The binder covers a largely nonpolar surface of ParE, a plasmid stabilization system protein from Prosthecobacter. This surface runs along the target's first strand, takes in the start of the following helix and parts of neighboring strands, and has lysines and arginines around its edge. The binder, an 84-residue minibinder, meets it with helices 1 and 3.

Target sequence: MGAQVLILPLALADLEEAAEFYDEQEPGLGIEVYAFLKQCLLSLRQTAGLHRQKRGIYRYVVLGRFPYYSVYYRLEAGIALIAAVIDNRRDPQFNEDLLKSRF

Starting binder: MKIKLSNKKKILIQKAVETGAILFFKYKSMGIPEDMAFKLSLRAAKKKFKKLDDDDDDDDDDDEVEEIIAERLAATLKFYDDIN

Every structure here, and every conclusion about binding, comes from computational prediction rather than measurement. Each candidate carries substitutions in the binder and is compared with the working design, the best so far, which is initially the starting binder.

Problem: Assess whether Q14I/T76L damages binding to the target.

Solution: It does; predicted binding suffers. In helix 1, Q14 lies against the target's L8, P9 and L10 and hydrogen-bonds to its backbone at L10 and A83, while T76 in helix 3 only grazes the target. The candidate cannot be placed reliably. Isoleucine cannot make glutamine's side-chain hydrogen bonds, a plausible cause, though T76L may contribute.

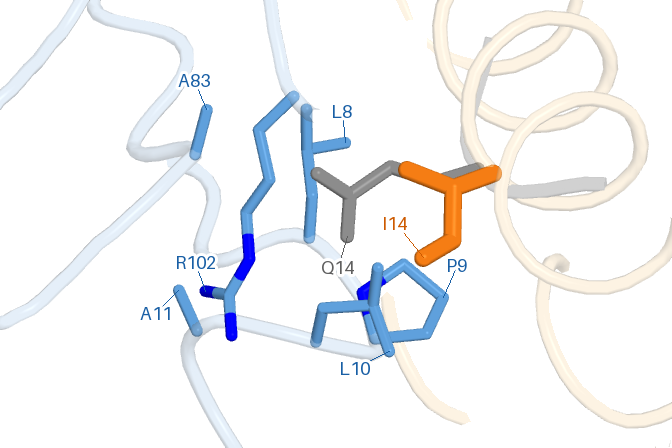
Q14I, overlaid on the earlier design's pose near target L8, P9, L10 and A83, with the old side chain gray, the new one orange and target residues blue. Dashes in these pictures mark polar contacts in a single prediction; the text goes by what most predictions agree on, which may be fewer bonds.

Problem: Identify the impact of K15R/L77M on the binding strength of this binder.

Solution: Predicted strength is essentially unaffected. K15 in helix 1 skims the target's last residues, S101 to F103, and arginine skims only F103. Position 77 in helix 3 goes from no consistent contact to brushing target L6. Both positions seem peripheral, and neither substitution is kept.

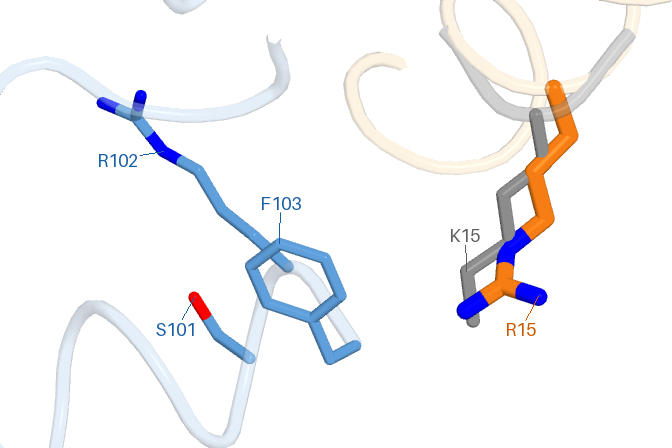
K15R beside target S101, R102 and F103.

Problem: Does E18M/I22G render the binder less effective at binding the target?

Solution: Yes, it is predicted to be less effective. In helix 1, E18 rests on target L8 and L81 and forms a salt bridge with R74, while I22 covers L81. The candidate has no dependable placement. Methionine removes the charge, and glycine removes a side chain and tends to loosen helices, so either could be responsible.

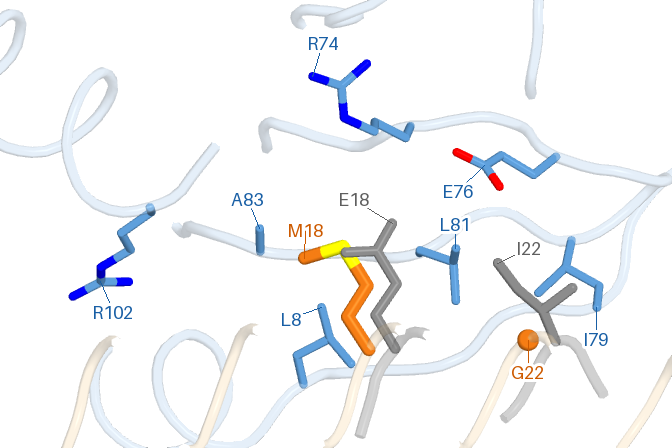
E18M/I22G with target L8, R74, I79 and L81.

Problem: Suppose A75K were introduced into the binder. What would happen to its binding?

Solution: Probably little change at all. A75 in helix 3 has no lasting contact, whereas lysine reaches target L12 and forms a salt bridge with E16. Elsewhere, binder A21 gains contact with target L6, and binder N84 loses its hydrogen bond to target R45. These changes may offset one another, and alanine stays.

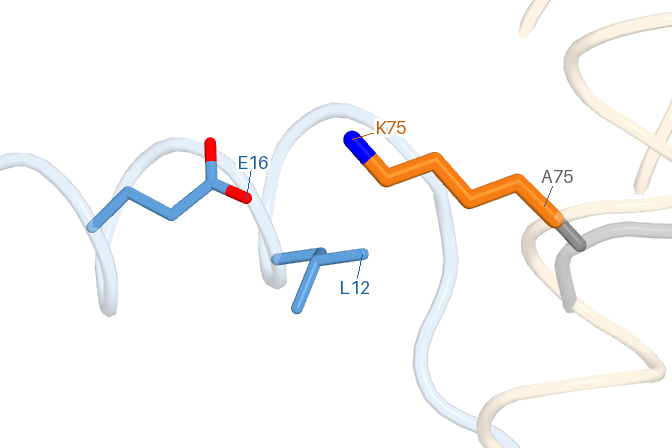
A75K near target L12 and E16.

Problem: Is binding better after R72A, or not?

Solution: Better, according to the prediction. Arginine and alanine at this helix 3 position both touch target P9, and the binder actually loses contacts with target Q4 (from F25) and R45 (from N84), so the contacts do not explain the gain. Perhaps a small, helix-favoring residue sits more easily beside proline than a long, charged one. R72A joins the working design.

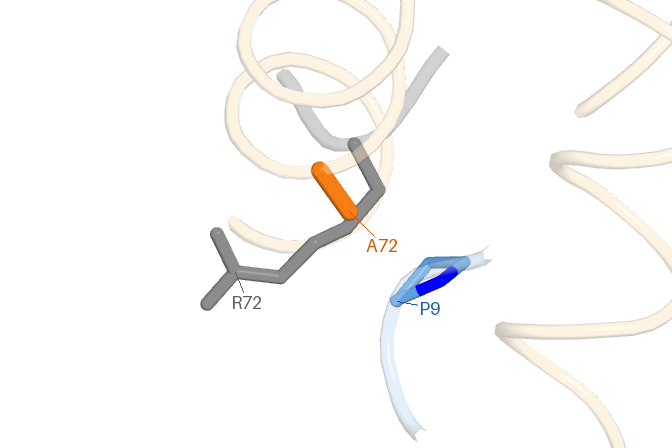
R72A next to target P9.

Problem: Assess whether V17A/I83L damages binding to the target.

Solution: It does; predicted binding suffers badly. V17 in helix 1 sits against target P9, and I83 at the end of helix 3 against target L42. With both replaced, no convincing complex emerges. Alanine offers less nonpolar surface and leucine branches differently from isoleucine, but their effects cannot be separated here.

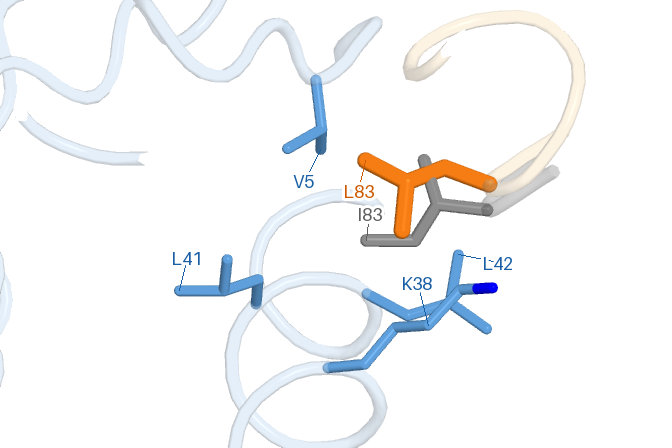
I83L among target V5, K38, L41 and L42.

Problem: Identify the impact of Q14Y on the binding strength of this binder.

Solution: Predicted strength falls sharply. Q14 fits against target L8, P9 and L10 and hydrogen-bonds to the L10 backbone, but with tyrosine the binder's position becomes uncertain. This substitution stands alone, so position 14 clearly matters. The large ring probably cannot put a polar group where glutamine does.

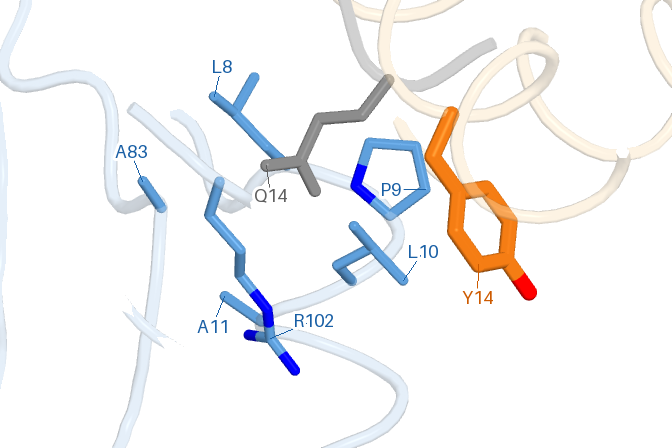
Q14Y beside target L8, P9 and L10.

Problem: Does T76M render the binder less effective at binding the target?

Solution: Yes, less effective in the model. T76 now rests on target L6, and methionine shifts to I7 and L8. The binder also gains contacts with target R102, Q4 and R45, so added contact is no guarantee of improvement. The longer side chain may sit awkwardly against the strand, and threonine stays.

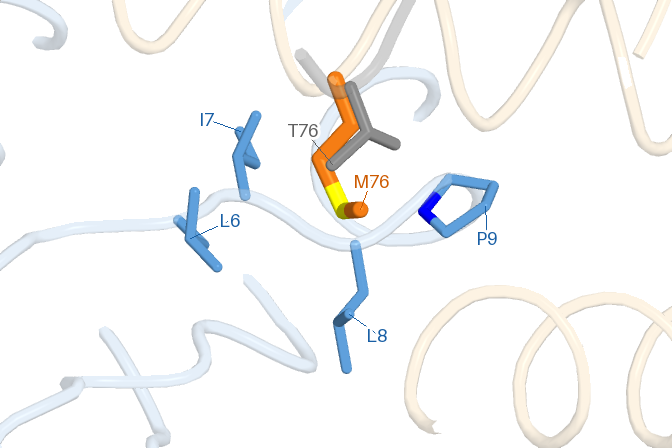
T76M along target L6, I7, L8 and P9.

Problem: Suppose A21F were introduced into the binder. What would happen to its binding?

Solution: It would probably weaken. A21 in helix 1 only brushes target L6, whereas phenylalanine presses against L6 and L8. However, binder I22 loses target L81, and binder I83 trades target L42 for K38. The ring may act as a wedge, gaining local contact while displacing other parts of the binder.

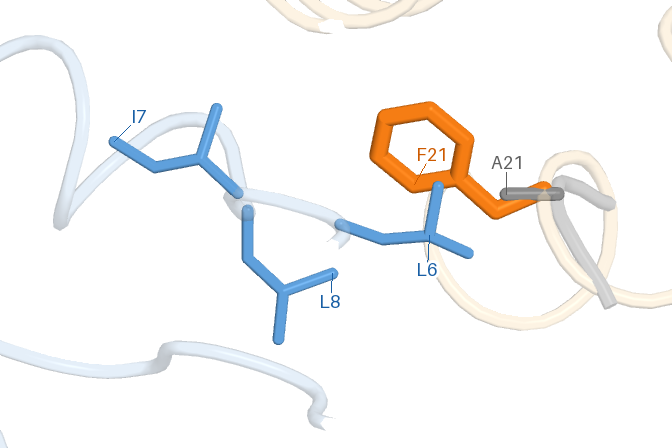
A21F facing target L6, I7 and L8.

Problem: Is binding better after F25V, or not?

Solution: Yes, it is predicted to be much better. F25 in helix 1 contacts target L6, while valine reaches both L6 and I79. Further along the helix, I11 gains contact with target R102. A compact nonpolar side chain plausibly lets the helix settle more snugly onto the strands. F25V joins R72A in the working design.

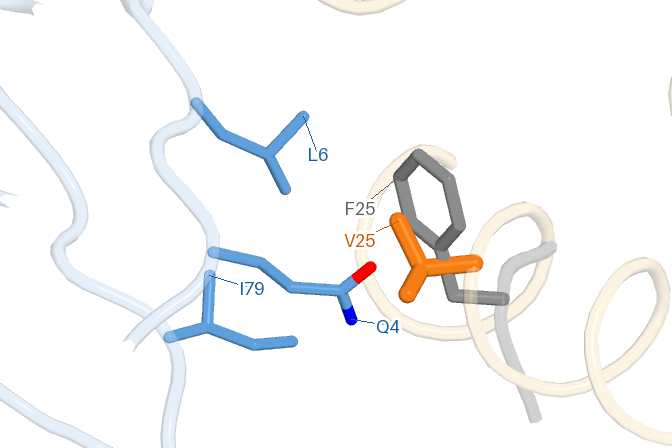
F25V with target Q4, L6 and I79.

Problem: Assess whether Q14Y damages binding to the target in this updated working design.

Solution: It does; predicted binding suffers severely. Tyrosine still meets target P9 and L10, but the L8 contact and the hydrogen bond to the L10 backbone disappear. Binder I11 leaves target S101 and R102, and binder E18 leaves target L81, suggesting that helix 1 is pushed out of place. A new contact between binder F79 and target Y34 does not compensate.

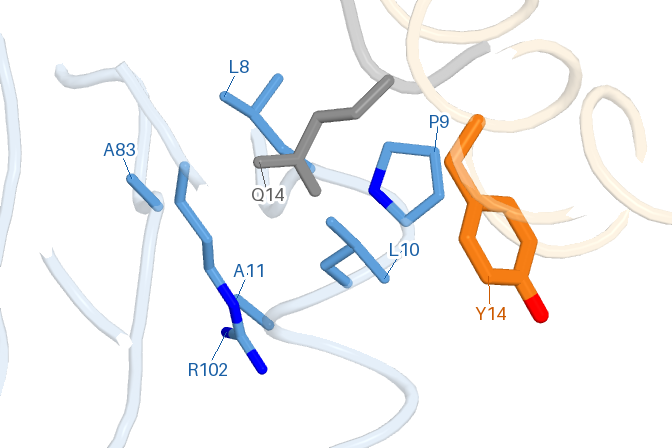
Q14Y in the updated design, near target L8, P9, L10 and R102.

Problem: Identify the impact of D82E on the binding strength of this binder.

Solution: Computed strength hardly moves. Both acids at this helix 3 position form a salt bridge with target K38, although binder I83 loses target L42. The flexible lysine can presumably accommodate either length of partner. Aspartate is retained.

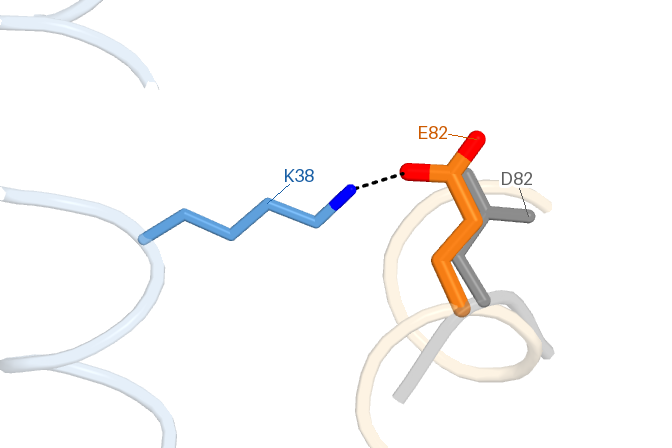
D82E beside target K38.

Problem: Does A21T/A75K render the binder less effective at binding the target?

Solution: Yes, far less effective by prediction. A21 now sits firmly on target L6, while threonine makes only glancing contact with L6, L8 and L81. K75 again reaches target L12 and pairs with E16. Since A75K was neutral in the starting binder, suspicion falls on the branched, polar threonine in a tight nonpolar spot, though A21T is not tested alone.

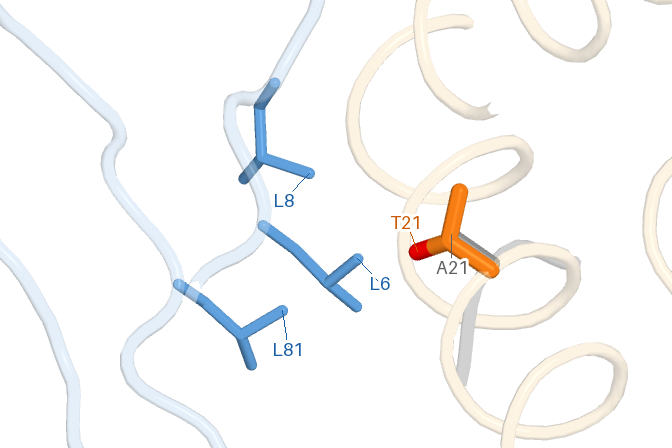
A21T near target L6, L8 and L81.

Problem: Suppose I22L were introduced into the binder. What would happen to its binding?

Solution: It would likely stay about the same. Isoleucine and leucine both cover target I79 and L81, so this patch appears to accept either shape of medium-sized nonpolar side chain. The working design is unchanged.

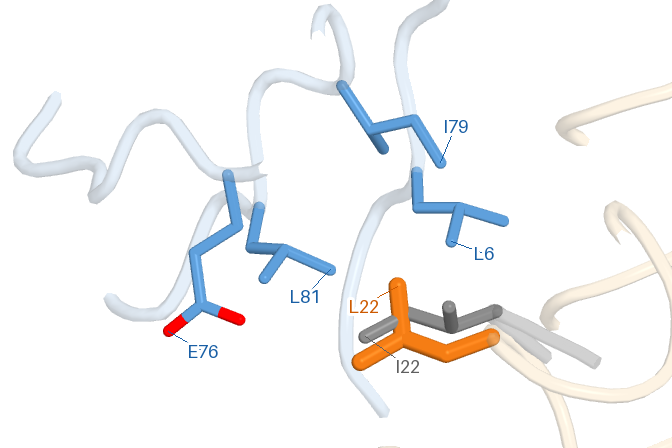
I22L against target I79 and L81.

Problem: Is binding better after L77F/F79H, or not?

Solution: No, it is predicted to be much worse. Position 77 loses its faint contact with target L6. In helix 3, F79 lies among target I7, L15, K38 and L41, and histidine exchanges that packing for contact with L12 and a hydrogen bond to K38. Binder T76 also loses a hydrogen bond to the target's I7 backbone. A polar ring probably suits this greasy site poorly, but L77F may share the blame.

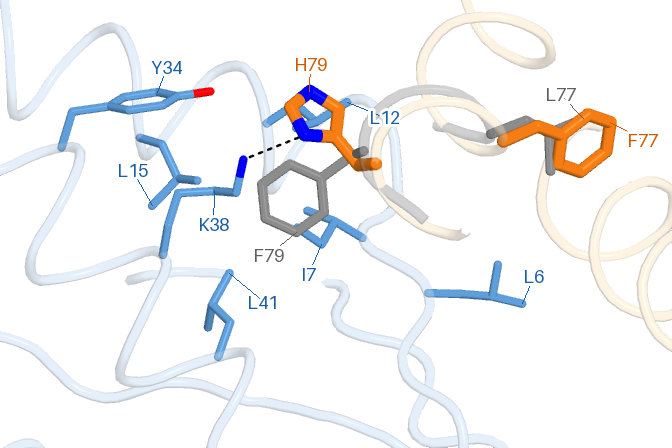
L77F/F79H with target L6, I7, L12, L15, K38 and L41.

Problem: Assess whether Q14I/Y80H damages binding to the target.

Solution: It does; predicted binding drops steeply. Q14 holds the target's L10 backbone, while Y80 in helix 3 lies on target Q4 and L6 and hydrogen-bonds to Q4. The candidate finds no reliable position. Losing glutamine's hydrogen bond fits the earlier results, but the shorter histidine could also leave the strand poorly covered.

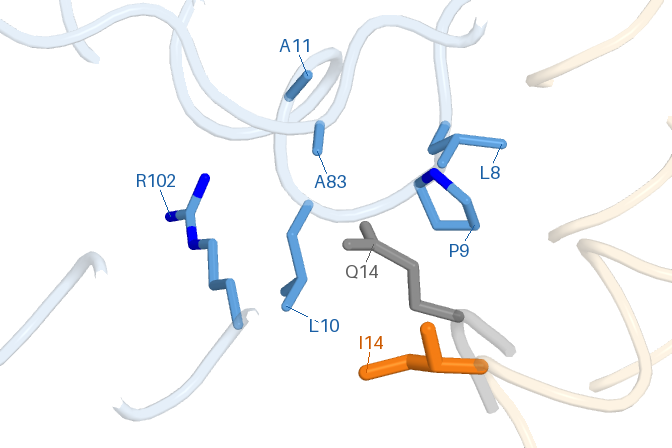
Q14I near target L8, P9, L10 and A83.

Problem: Identify the impact of I11F/Q14E on the binding strength of this binder.

Solution: Strength is predicted to be roughly unaffected. I11 rests against target S101 and R102, which phenylalanine only skims. Glutamate at 14 gives up target L8 and P9 but keeps the L10 contact and backbone hydrogen bond, which may be why it is tolerated where isoleucine and tyrosine are not. Binder K15 also comes near the like-charged target R74. Neither substitution is kept.

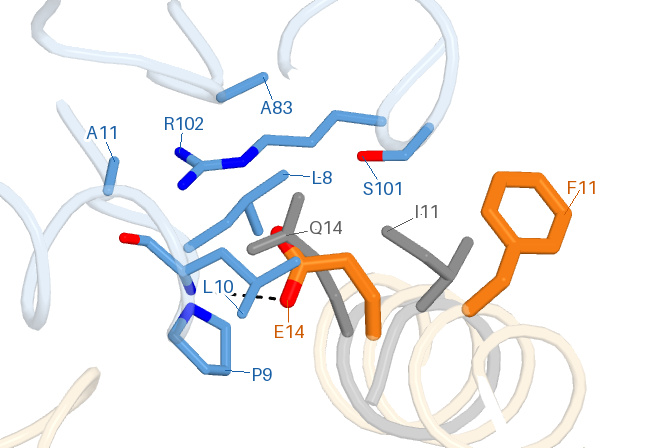
I11F/Q14E with target L8, P9, L10, S101 and R102.

Problem: Does I22L/F79L render the binder less effective at binding the target?

Solution: No, it is predicted to be more effective. L22 keeps target L81 but not I79. Binder L79 keeps target I7 while giving up phenylalanine's contacts with L15, K38 and L41. Elsewhere, binder Q14 regains its hydrogen bond to the target's A83 backbone, and binder T76 and I83 meet target L6 and I7 respectively, though binder I11, V25 and A72 lose some contact. Because I22L alone is neutral in the same design, F79L probably drives the gain, alone or with L22, perhaps by letting helix 3 settle onto the strand. Both are kept.

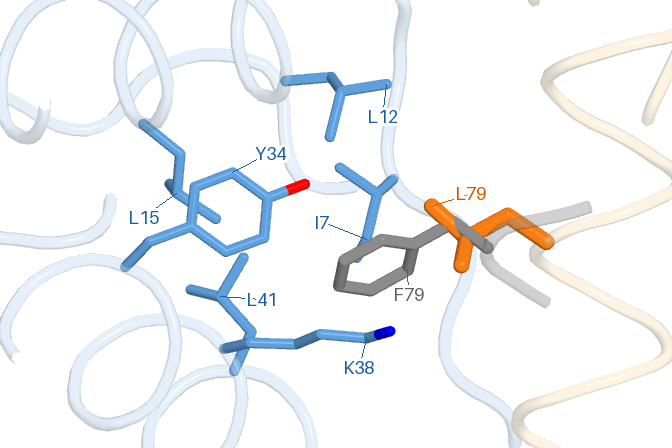
F79L among target I7, L15, K38 and L41.

The best design overall is therefore I22L/F25V/R72A/F79L. It has a confidently modelled interface and is predicted to bind far better than the starting binder.

Final binder: MKIKLSNKKKILIQKAVETGALLFVKYKSMGIPEDMAFKLSLRAAKKKFKKLDDDDDDDDDDDEVEEIIAEALAATLKLYDDIN

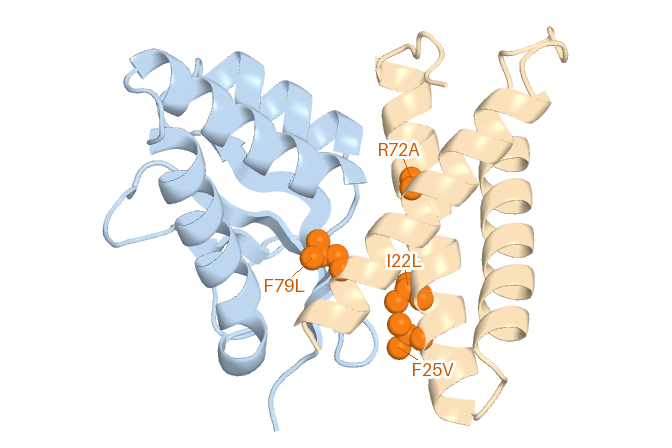
The final complex, with the target pale blue, the binder pale orange and the side chains that differ from the start as orange spheres.

What does this target want from a binder? The predictions favor close nonpolar packing along its first strand, anchored by a few polar contacts. In helix 1, position 14 does best with a slim polar side chain that hydrogen-bonds to the target's L10 backbone: glutamine, with glutamate apparently tolerated. Alanine is favored at 21 over target L6, leucine or isoleucine at 22 over target L81, and valine at 25 beside target I79. In helix 3, the predictions favor alanine at 72, threonine at 76 against target L6, and leucine at 79 against target I7.

Binder V17 on target P9, E18 paired with target R74, Y80 on target Q4 and L6, and I83 on target I7 and L42 also look worth keeping, although each is changed only alongside another substitution. Binder positions 15, 75 and 82 seem more forgiving.

The predictions argue against tyrosine or isoleucine at 14, aromatic bulk at 21 or 25, methionine at 76, and probably polar residues at 21 and 79. On this surface, a compact side chain that fits tends to do better than a larger one that touches more.